Scientist: The target is an E3 ubiquitin-protein ligase RING1-like protein from Cinnamomum micranthum f. kanehirae, possibly just one domain of it.

Its sequence is MAATTSPESYAPSTCPVDLFFDLDLALTTEEKPASGNPSPDSYVSGMPWDLSAAGICTVCMEEFGAGRGAKRMPCCHVYHDTCISTWLVIDRSCPLCRLPITF

The starting design, a 75-residue minibinder, is SEAMDRRIIKSILREYLTRFLMEEELTARRALRMIRREMRRRGVSPRMIRRAMRVAYKASTYLAIYKIEQRAAND

Co-folded model of the target and the binder:
């Protein structure tokens, strides 16, 4: 095998990450948050807590802690407050169902 | 240069996000920490690290959802 073959048989179409993302585009353009007056922190602050949420937050892949619940989106999906706040800076939608969030 | 940093960042993201995708026990938080550490080790500028970490955070979240969906399909 020639040394010029990309690691992991990386031709543009065979790397698993490249199947999901255009890294060249992502790294040369900055995504701007959606236009809006309130920050994601304000929106998340007003979201209801679900203090009995069980399972994991899909943003961080870590369990909800006892006594610290989760923030419940209008679509009823739940996330850690800090996880969804950080996500909404980047993408104004639910990570799981892609429901757009206007605020 | 930013072009050099982008090449380094792409290599790191491909390596560590592929590991995150393939290793069921690797968490997104750990993968992101490893990505940031490697960029610092390779000398990527702080500005490009900040840009790259936003990309990495979004990618890892979508990959985490994919991993959950693949587990459900294997039931």
């Amino acid at each position: 095998m020639a040394a010029t073959t990309s690691p992991e048989s990386y031709a543009p179409s065979t790397c698993p990450v490249d199947l999901f993302f255009d890294l060249d585009l992502a790294l040369t353009t900055e995504e701007k948050p959606a236009s809006g007056n309130p920050s994601p922190d304000s929106y998340v602050s007003g979201m209801p807590w679900d203090l009995s949420a069980a399972g994991i937050c899909t943003v961080c892949m870590e369990e909800f802690g006892a006594g610290r619940g989760a923030k419940r989106m209008p679509c009823c999906h739940v996330y850690h407050d800090t996880c969804i706040s950080t996500w909404l800076v980047i993408d104004r939608s639910c990570p799981l169902c892609r429901l757009p969030i206007t605020f | 240069s930013e072009a050099m940093d982008r090449r380094i960042i792409k290599s790191i993201l491909r390596e560590y996000l592929t590991r995150f995708l393939m290793e069921e026990e690797l968490t997104a938080r750990r993968a992101l920490r490893m990505i940031r550490r490697e960029m610092r080790r390779r000398g990527v500028s702080p500005r490009m690290i900040r840009r790259a970490m936003r990309v990495a955070y979004k990618a890892s979240t979508y990959l985490a959802i994919y991993k959950i969906e693949q587990r459900a399909a294997n039931d």

What is the site like?

Colleague: It combines a helical stretch of hydrophobic and acidic residues with the loops and helix of a cysteine-rich region. The binder meets it with three helices. All structures and binding effects here are computed, not measured, and may be mistaken.

Scientist: In binder helix 1, Arg14 rests against the target's Cys15 and forms a salt bridge with its Asp18. What does R14F do to affinity?

Colleague: It raises predicted affinity, so this variant becomes the parent. Phe14 only grazes target Asp18 and Leu23, while binder Arg29 gains a backbone hydrogen bond to target Cys60. The benefit may be indirect, since the local contacts don't explain it.

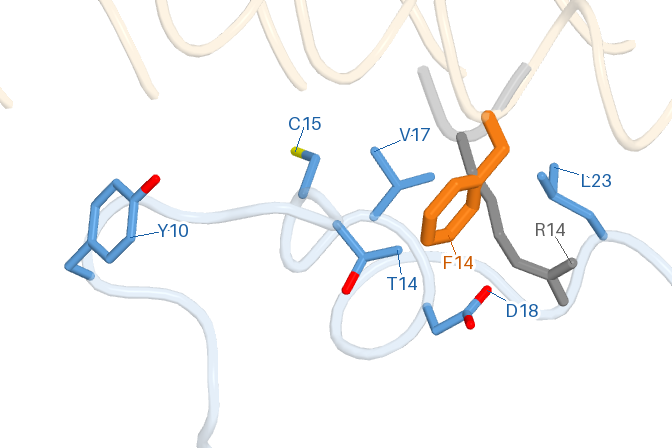
R14F near target Cys15, Asp18 and Leu23, with the old side chain gray, the new one orange and target residues blue. Each close-up shows one of several predicted models, with close polar atoms joined by dashes; the discussion ignores those that don't recur across predictions.

Scientist: Arg54, in binder helix 3, lies against target Ile90. What happens to binding with R54V?

Colleague: Predicted binding deteriorates sharply, and no reliable pose emerges. Valine is short, branched near the backbone and a poor helix former, so it may lose the reach to Ile90 or unsettle the helix. The parent keeps Arg54.

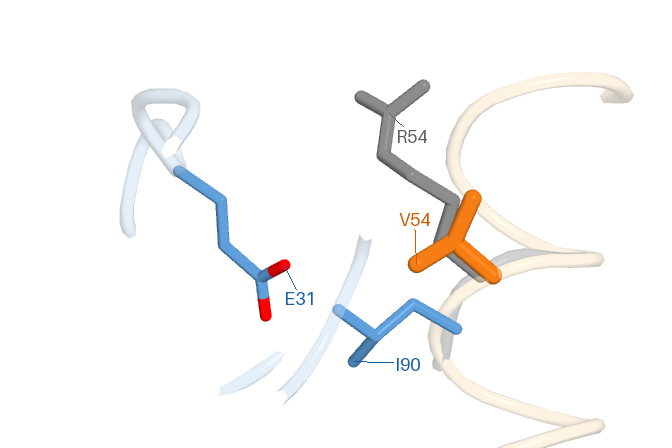
R54V laid onto the parent's pose, with target Glu31 and Ile90.

Scientist: On the same helix, Ile65 touches target Pro95 and Leu96. Would I65T be a stronger or a weaker candidate?

Colleague: Much weaker, the predictions suggest, so Ile65 stays. The binder can't be placed with confidence. Threonine is smaller and polar, and probably covers that hydrophobic loop poorly.

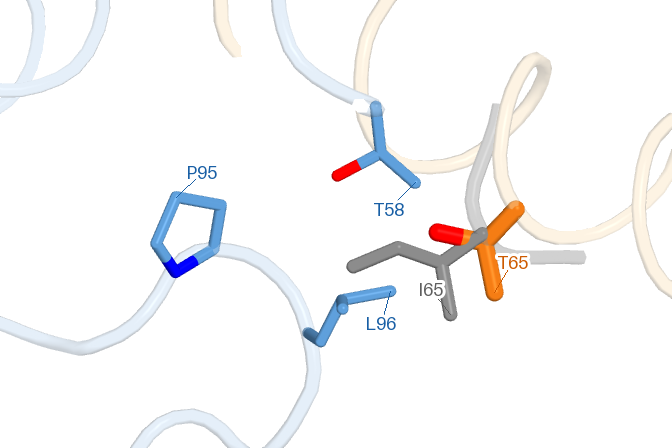
I65T with target Thr58, Pro95 and Leu96.

Scientist: Leu32, in binder helix 2, makes no consistent target contact. Should I prioritize L32R?

Colleague: Yes, predicted binding rises greatly, and this is the new parent. Arg32 hydrogen-bonds to the backbone of target Val59. Arginine's length and polar tip plausibly provide an anchor that leucine cannot. Elsewhere, binder Phe14 picks up target Cys15, while binder Val55 lets go of target Ala26 and Leu27.

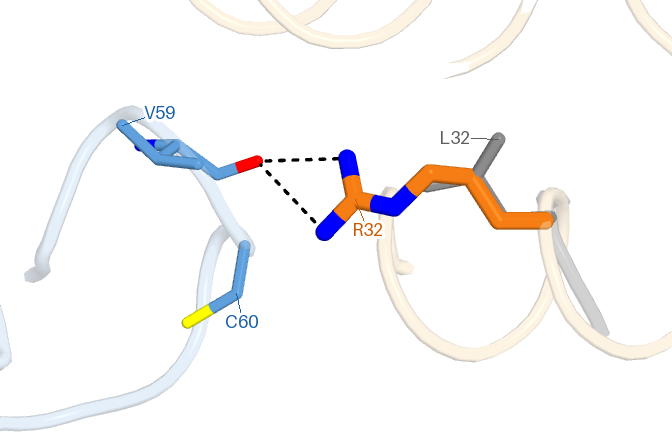
L32R with target Val59 and Cys60.

Scientist: Ile68, late in binder helix 3, contacts target Thr58 and Met61. What does I68L do to affinity?

Colleague: Nothing meaningful; predicted affinity holds steady. Leucine keeps both contacts and adds target Ile56, but either hydrophobic shape seems adequate. The parent is unchanged.

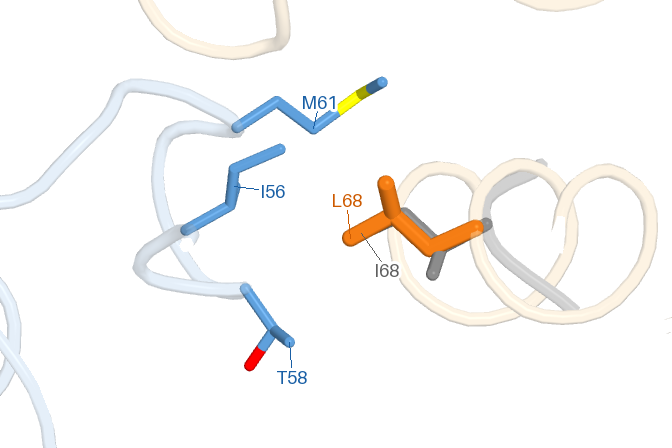
I68L with target Ile56, Thr58 and Met61.

Scientist: Binder Thr18 in helix 1 brushes target Pro16, binder Leu26 in a loop brushes target Met61, and binder Ala59 in helix 3 sits against target Phe21. What happens with T18Q, L26V and A59F together?

Colleague: Binding is expected to stay level, so none is kept. Gln18 has no stable contact, Val26 still brushes Met61, and Phe59 reaches target Leu23 as well as Phe21. Its binder neighbors Lys58 and Tyr62 lose some packing, so gains and losses may cancel.

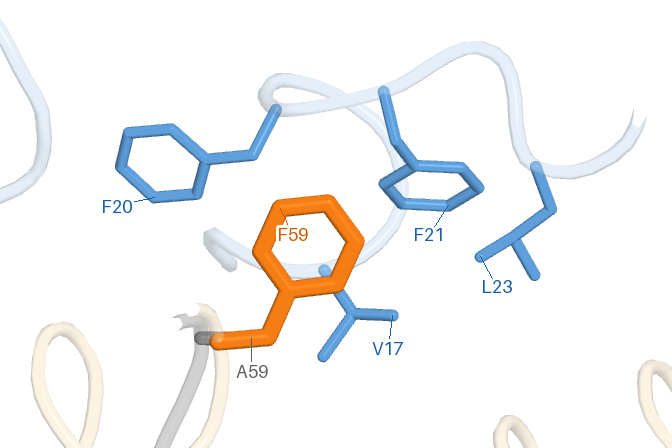
A59F with target Val17, Phe20, Phe21 and Leu23.

Scientist: Arg50, in binder helix 3, has no lasting target contact. Would R50Y be stronger or weaker?

Colleague: Neither; it is modelled as equivalent and isn't carried forward. Tyrosine doesn't engage the target either, which probably explains why the swap matters little.

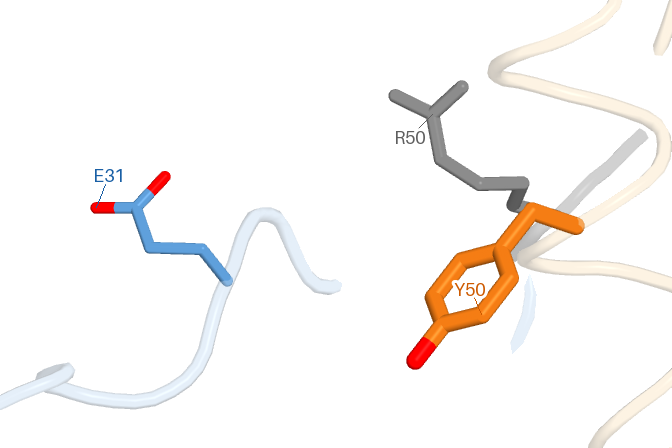
R50Y with target Glu31.

Scientist: Binder Lys10 touches target Leu23 and Leu27 and pairs with its Asp24. In binder helix 3, Arg51 lies against that Leu27 and hydrogen-bonds to its backbone, while Ala52 just grazes it. Should I prioritize K10M with R51A and A52L?

Colleague: No particular reason; predicted binding is unchanged, and the parent stays. The pose shifts and Met10 disengages. Ala51 touches target Leu27 and Glu30, and Leu52 meets target Leu23. Binder Arg6 and Ile9 also lose hold of Leu27, so this end of the interface seems to accept more than one arrangement.

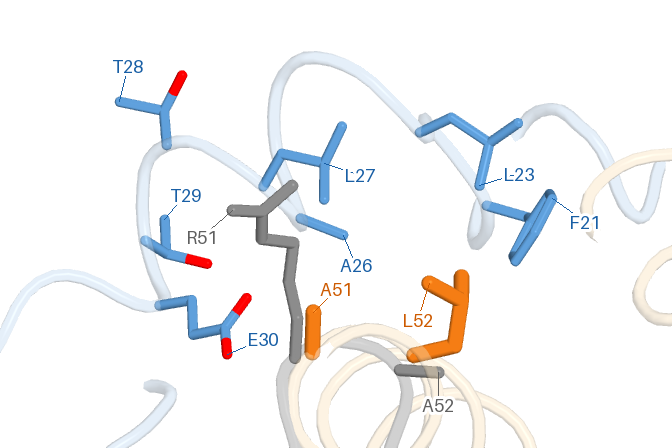
R51A and A52L with target Leu23, Leu27, Glu30 and their neighbors.

Scientist: Arg6, early in binder helix 1, leans on target Leu27 and Thr28. What does R6N do to affinity?

Colleague: Computed affinity holds steady, and Arg6 stays. The shorter asparagine makes no persistent contact, which suggests that the arginine's packing contributes little.

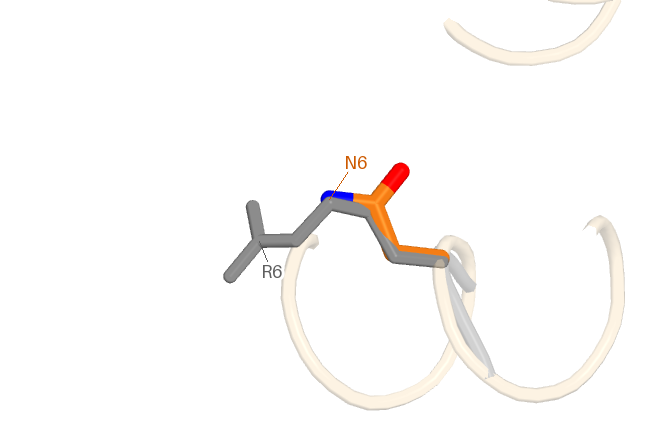
R6N with the parent laid onto the new pose and no target residue close enough to draw.

Scientist: Binder Phe14 touches target Cys15, binder Ile68 touches target Thr58 and Met61, and the binder's last residue, Asp75, has no regular partner. What happens with F14R, I68L and D75Q?

Colleague: Binding is predicted to improve, and all three enter the parent. Arg14 keeps Cys15 and regains the salt bridge to target Asp18, Leu68 adds target Ile56, and Gln75 stays free. No single mutation can take the credit: I68L alone is neutral, and phenylalanine beats arginine at position 14 in the starting design. The preference there may depend on the rest of the binder.

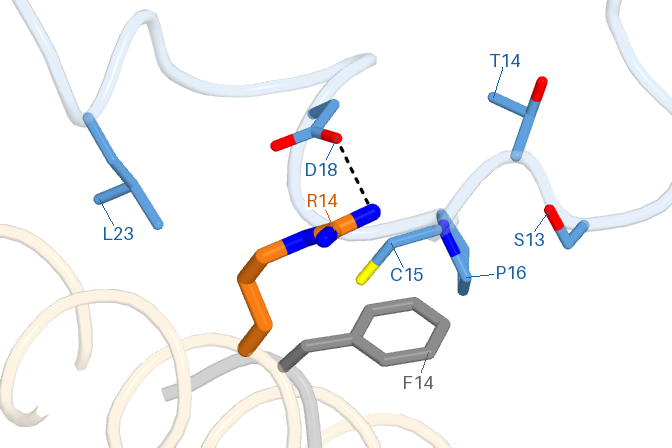
F14R with target Cys15, Pro16, Asp18 and Leu23.

Scientist: Tyr57, in binder helix 3, nestles among target Val59, Thr86, Trp87 and Ile90 and hydrogen-bonds to the backbone of target Cys83. Would Y57L be stronger or weaker?

Colleague: It seems equivalent in the predictions, so Tyr57 stays. Leucine gives up the hydrogen bond and Val59 but keeps the other contacts. Hydrophobic packing against the target helix is apparently enough.

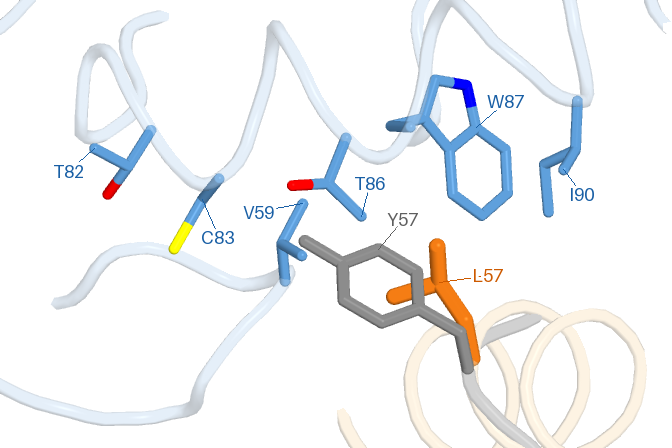
Y57L with target Val59, Cys83, Thr86, Trp87 and Ile90.

Scientist: Binder Ala59 sits against target Phe21. Should I prioritize A59I?

Colleague: Not particularly; expected binding is unchanged, and so is the parent. Isoleucine still meets Phe21, but binder Leu21, Leu63 and Tyr66 lose contact with target Phe20. As in the variant containing A59F, extra bulk seems tolerated without being useful.

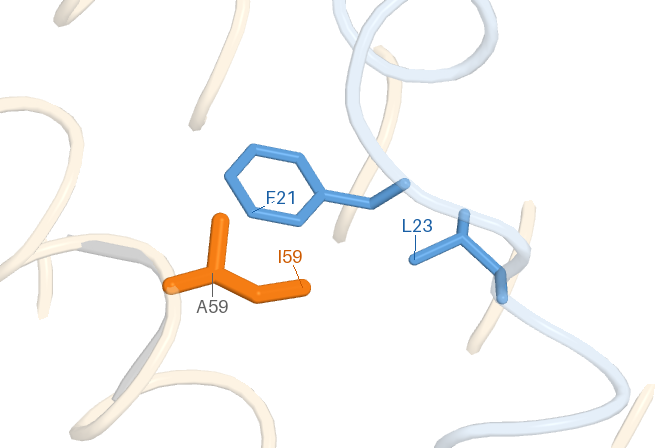
A59I with target Phe21 and Leu23.

Scientist: Back at binder Tyr57, with its hydrophobic contacts and its bond to target Cys83, what does Y57F do to affinity?

Colleague: Nothing meaningful is predicted, so it isn't adopted. Phenylalanine retains all the packing and loses only the hydrogen bond, a cleaner sign that the hydroxyl is dispensable.

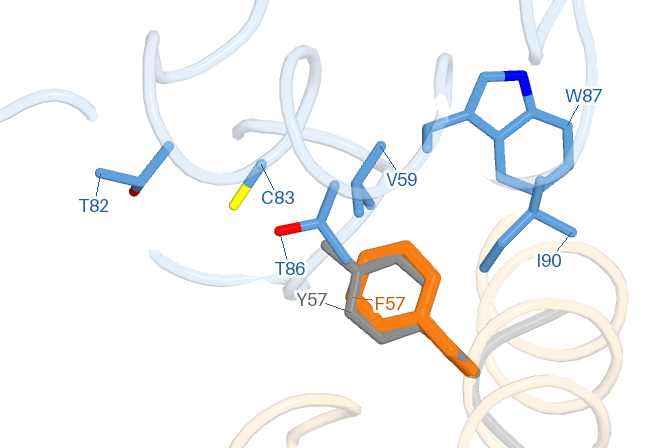
Y57F with target Val59, Cys83, Thr86, Trp87 and Ile90.

Scientist: In binder helix 3, Ala52 grazes target Leu27, Arg54 touches target Ile90, and Ile65 touches target Leu96. What happens with A52I, R54E and I65L?

Colleague: Binding is expected to deteriorate, so the parent stands. Each new residue keeps the same partner, so those contacts don't explain the drop. Elsewhere, binder Lys10 trades packing against target Asp24 for Leu27. Glu54 might be repelled by the target's nearby Glu31, or Leu65 might fit less well, but the effects can't be separated.

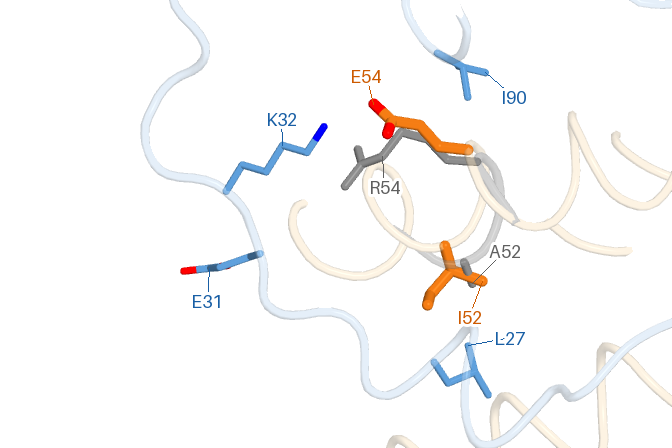
R54E and A52I with target Leu27, Glu31, Lys32 and Ile90.

Scientist: Arg29, in binder helix 2, touches target Cys60 and Glu62, with a backbone-to-backbone hydrogen bond to the first and a salt bridge to the second. Would R29L be stronger or weaker?

Colleague: Neither, by prediction, and Arg29 stays. Leucine loses the salt bridge but still touches Glu62 and keeps the backbone bond, which needs no particular side chain. The charge seems optional.

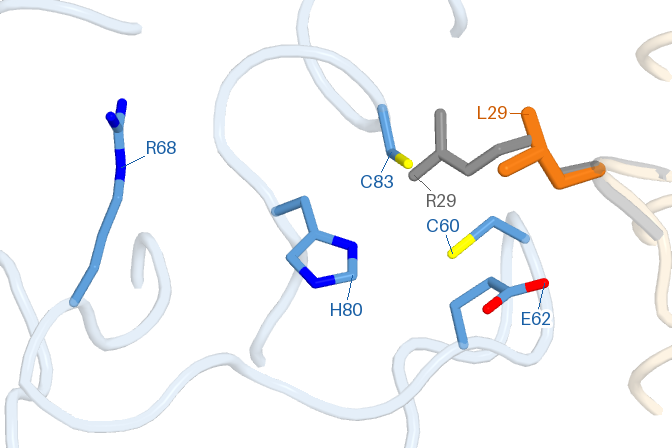
R29L with target Cys60, Glu62 and His80.

Scientist: Binder Tyr57 still lies between target Val59 and the helix bearing Trp87. Should I prioritize Y57M?

Colleague: There's no special reason to; modelled binding is unchanged and the parent remains. Methionine contacts target Val59, Thr86 and Ile90, without Trp87 or the hydrogen bond. Taken with leucine and phenylalanine, this suggests that a sizable hydrophobic side chain suffices, aromatic or not.

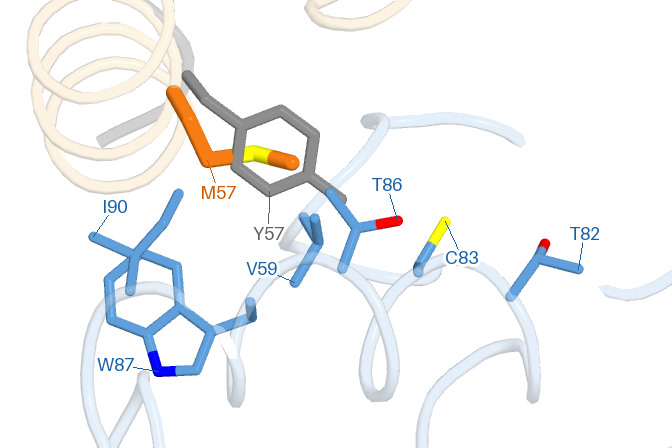
Y57M with target Val59, Thr86, Trp87 and Ile90.

Scientist: In binder helix 3, Arg54 touches target Ile90, Tyr62 lies against target Phe21 and Trp87 and hydrogen-bonds to its Arg98, and Ala64 meets target Met61. What do R54W, Y62R and A64T together do to affinity?

Colleague: They lower predicted affinity greatly, leaving no trustworthy pose, and none is kept. Arg62 would replace aromatic packing with a positive charge near target Arg98, which could be costly. But position 54 is sensitive in R54V too, and threonine may crowd Met61, so the blame can't be assigned.

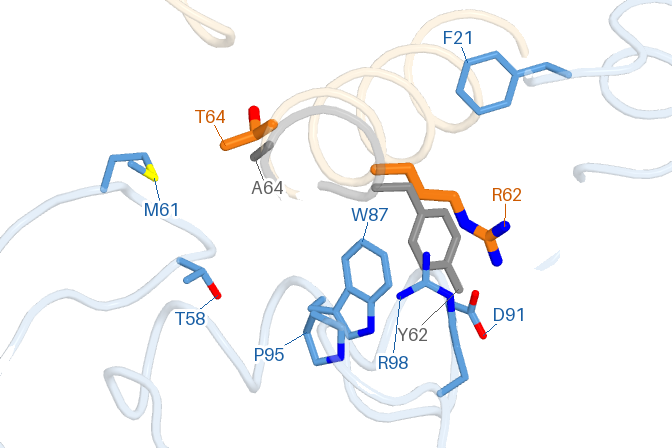
Y62R and A64T with target Phe21, Met61, Trp87 and Arg98.

Scientist: Which design ranks best overall?

Colleague: The one carrying L32R, I68L and D75Q, with position 14 back at arginine. It is predicted to bind far better than the start, and its modelled interface is confident.

Its sequence is SEAMDRRIIKSILREYLTRFLMEEELTARRARRMIRREMRRRGVSPRMIRRAMRVAYKASTYLAIYKLEQRAANQ

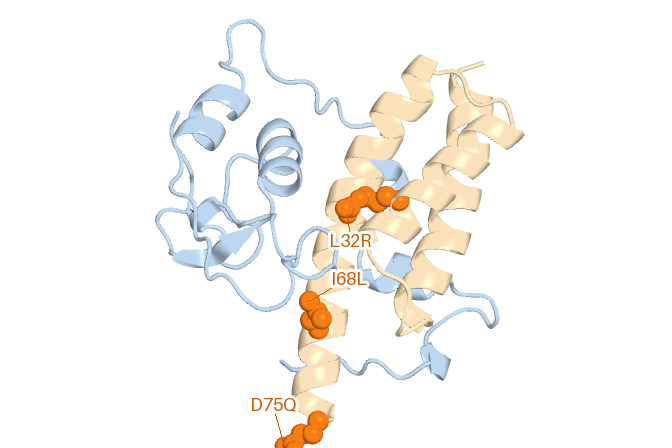
The final complex, with the target pale blue, the binder pale orange and the side chains changed by L32R, I68L and D75Q as orange spheres.

Scientist: So what does this target want from a binder?

Colleague: The predictions favor a largely hydrophobic face on binder helix 3. That means a sizable nonpolar residue at 57, Tyr62 against target Phe21 and Trp87, Ile65 against target Leu96, and leucine or isoleucine at 68, with Arg54 alongside at target Ile90. On helix 2 they favor Arg32 reaching the backbone of target Val59, the clearest single gain. Helix 1 covers the target from Cys15 to Thr28, with a preference at binder position 14 that seems to depend on context.

Binder positions 6, 29, 50 and 59 tolerate the substitutions tried without benefiting. The predictions argue against valine at 54 and a small polar residue such as threonine at 65. Less certainly, because these come only in combinations, they also discourage glutamate or tryptophan at 54 and arginine at 62.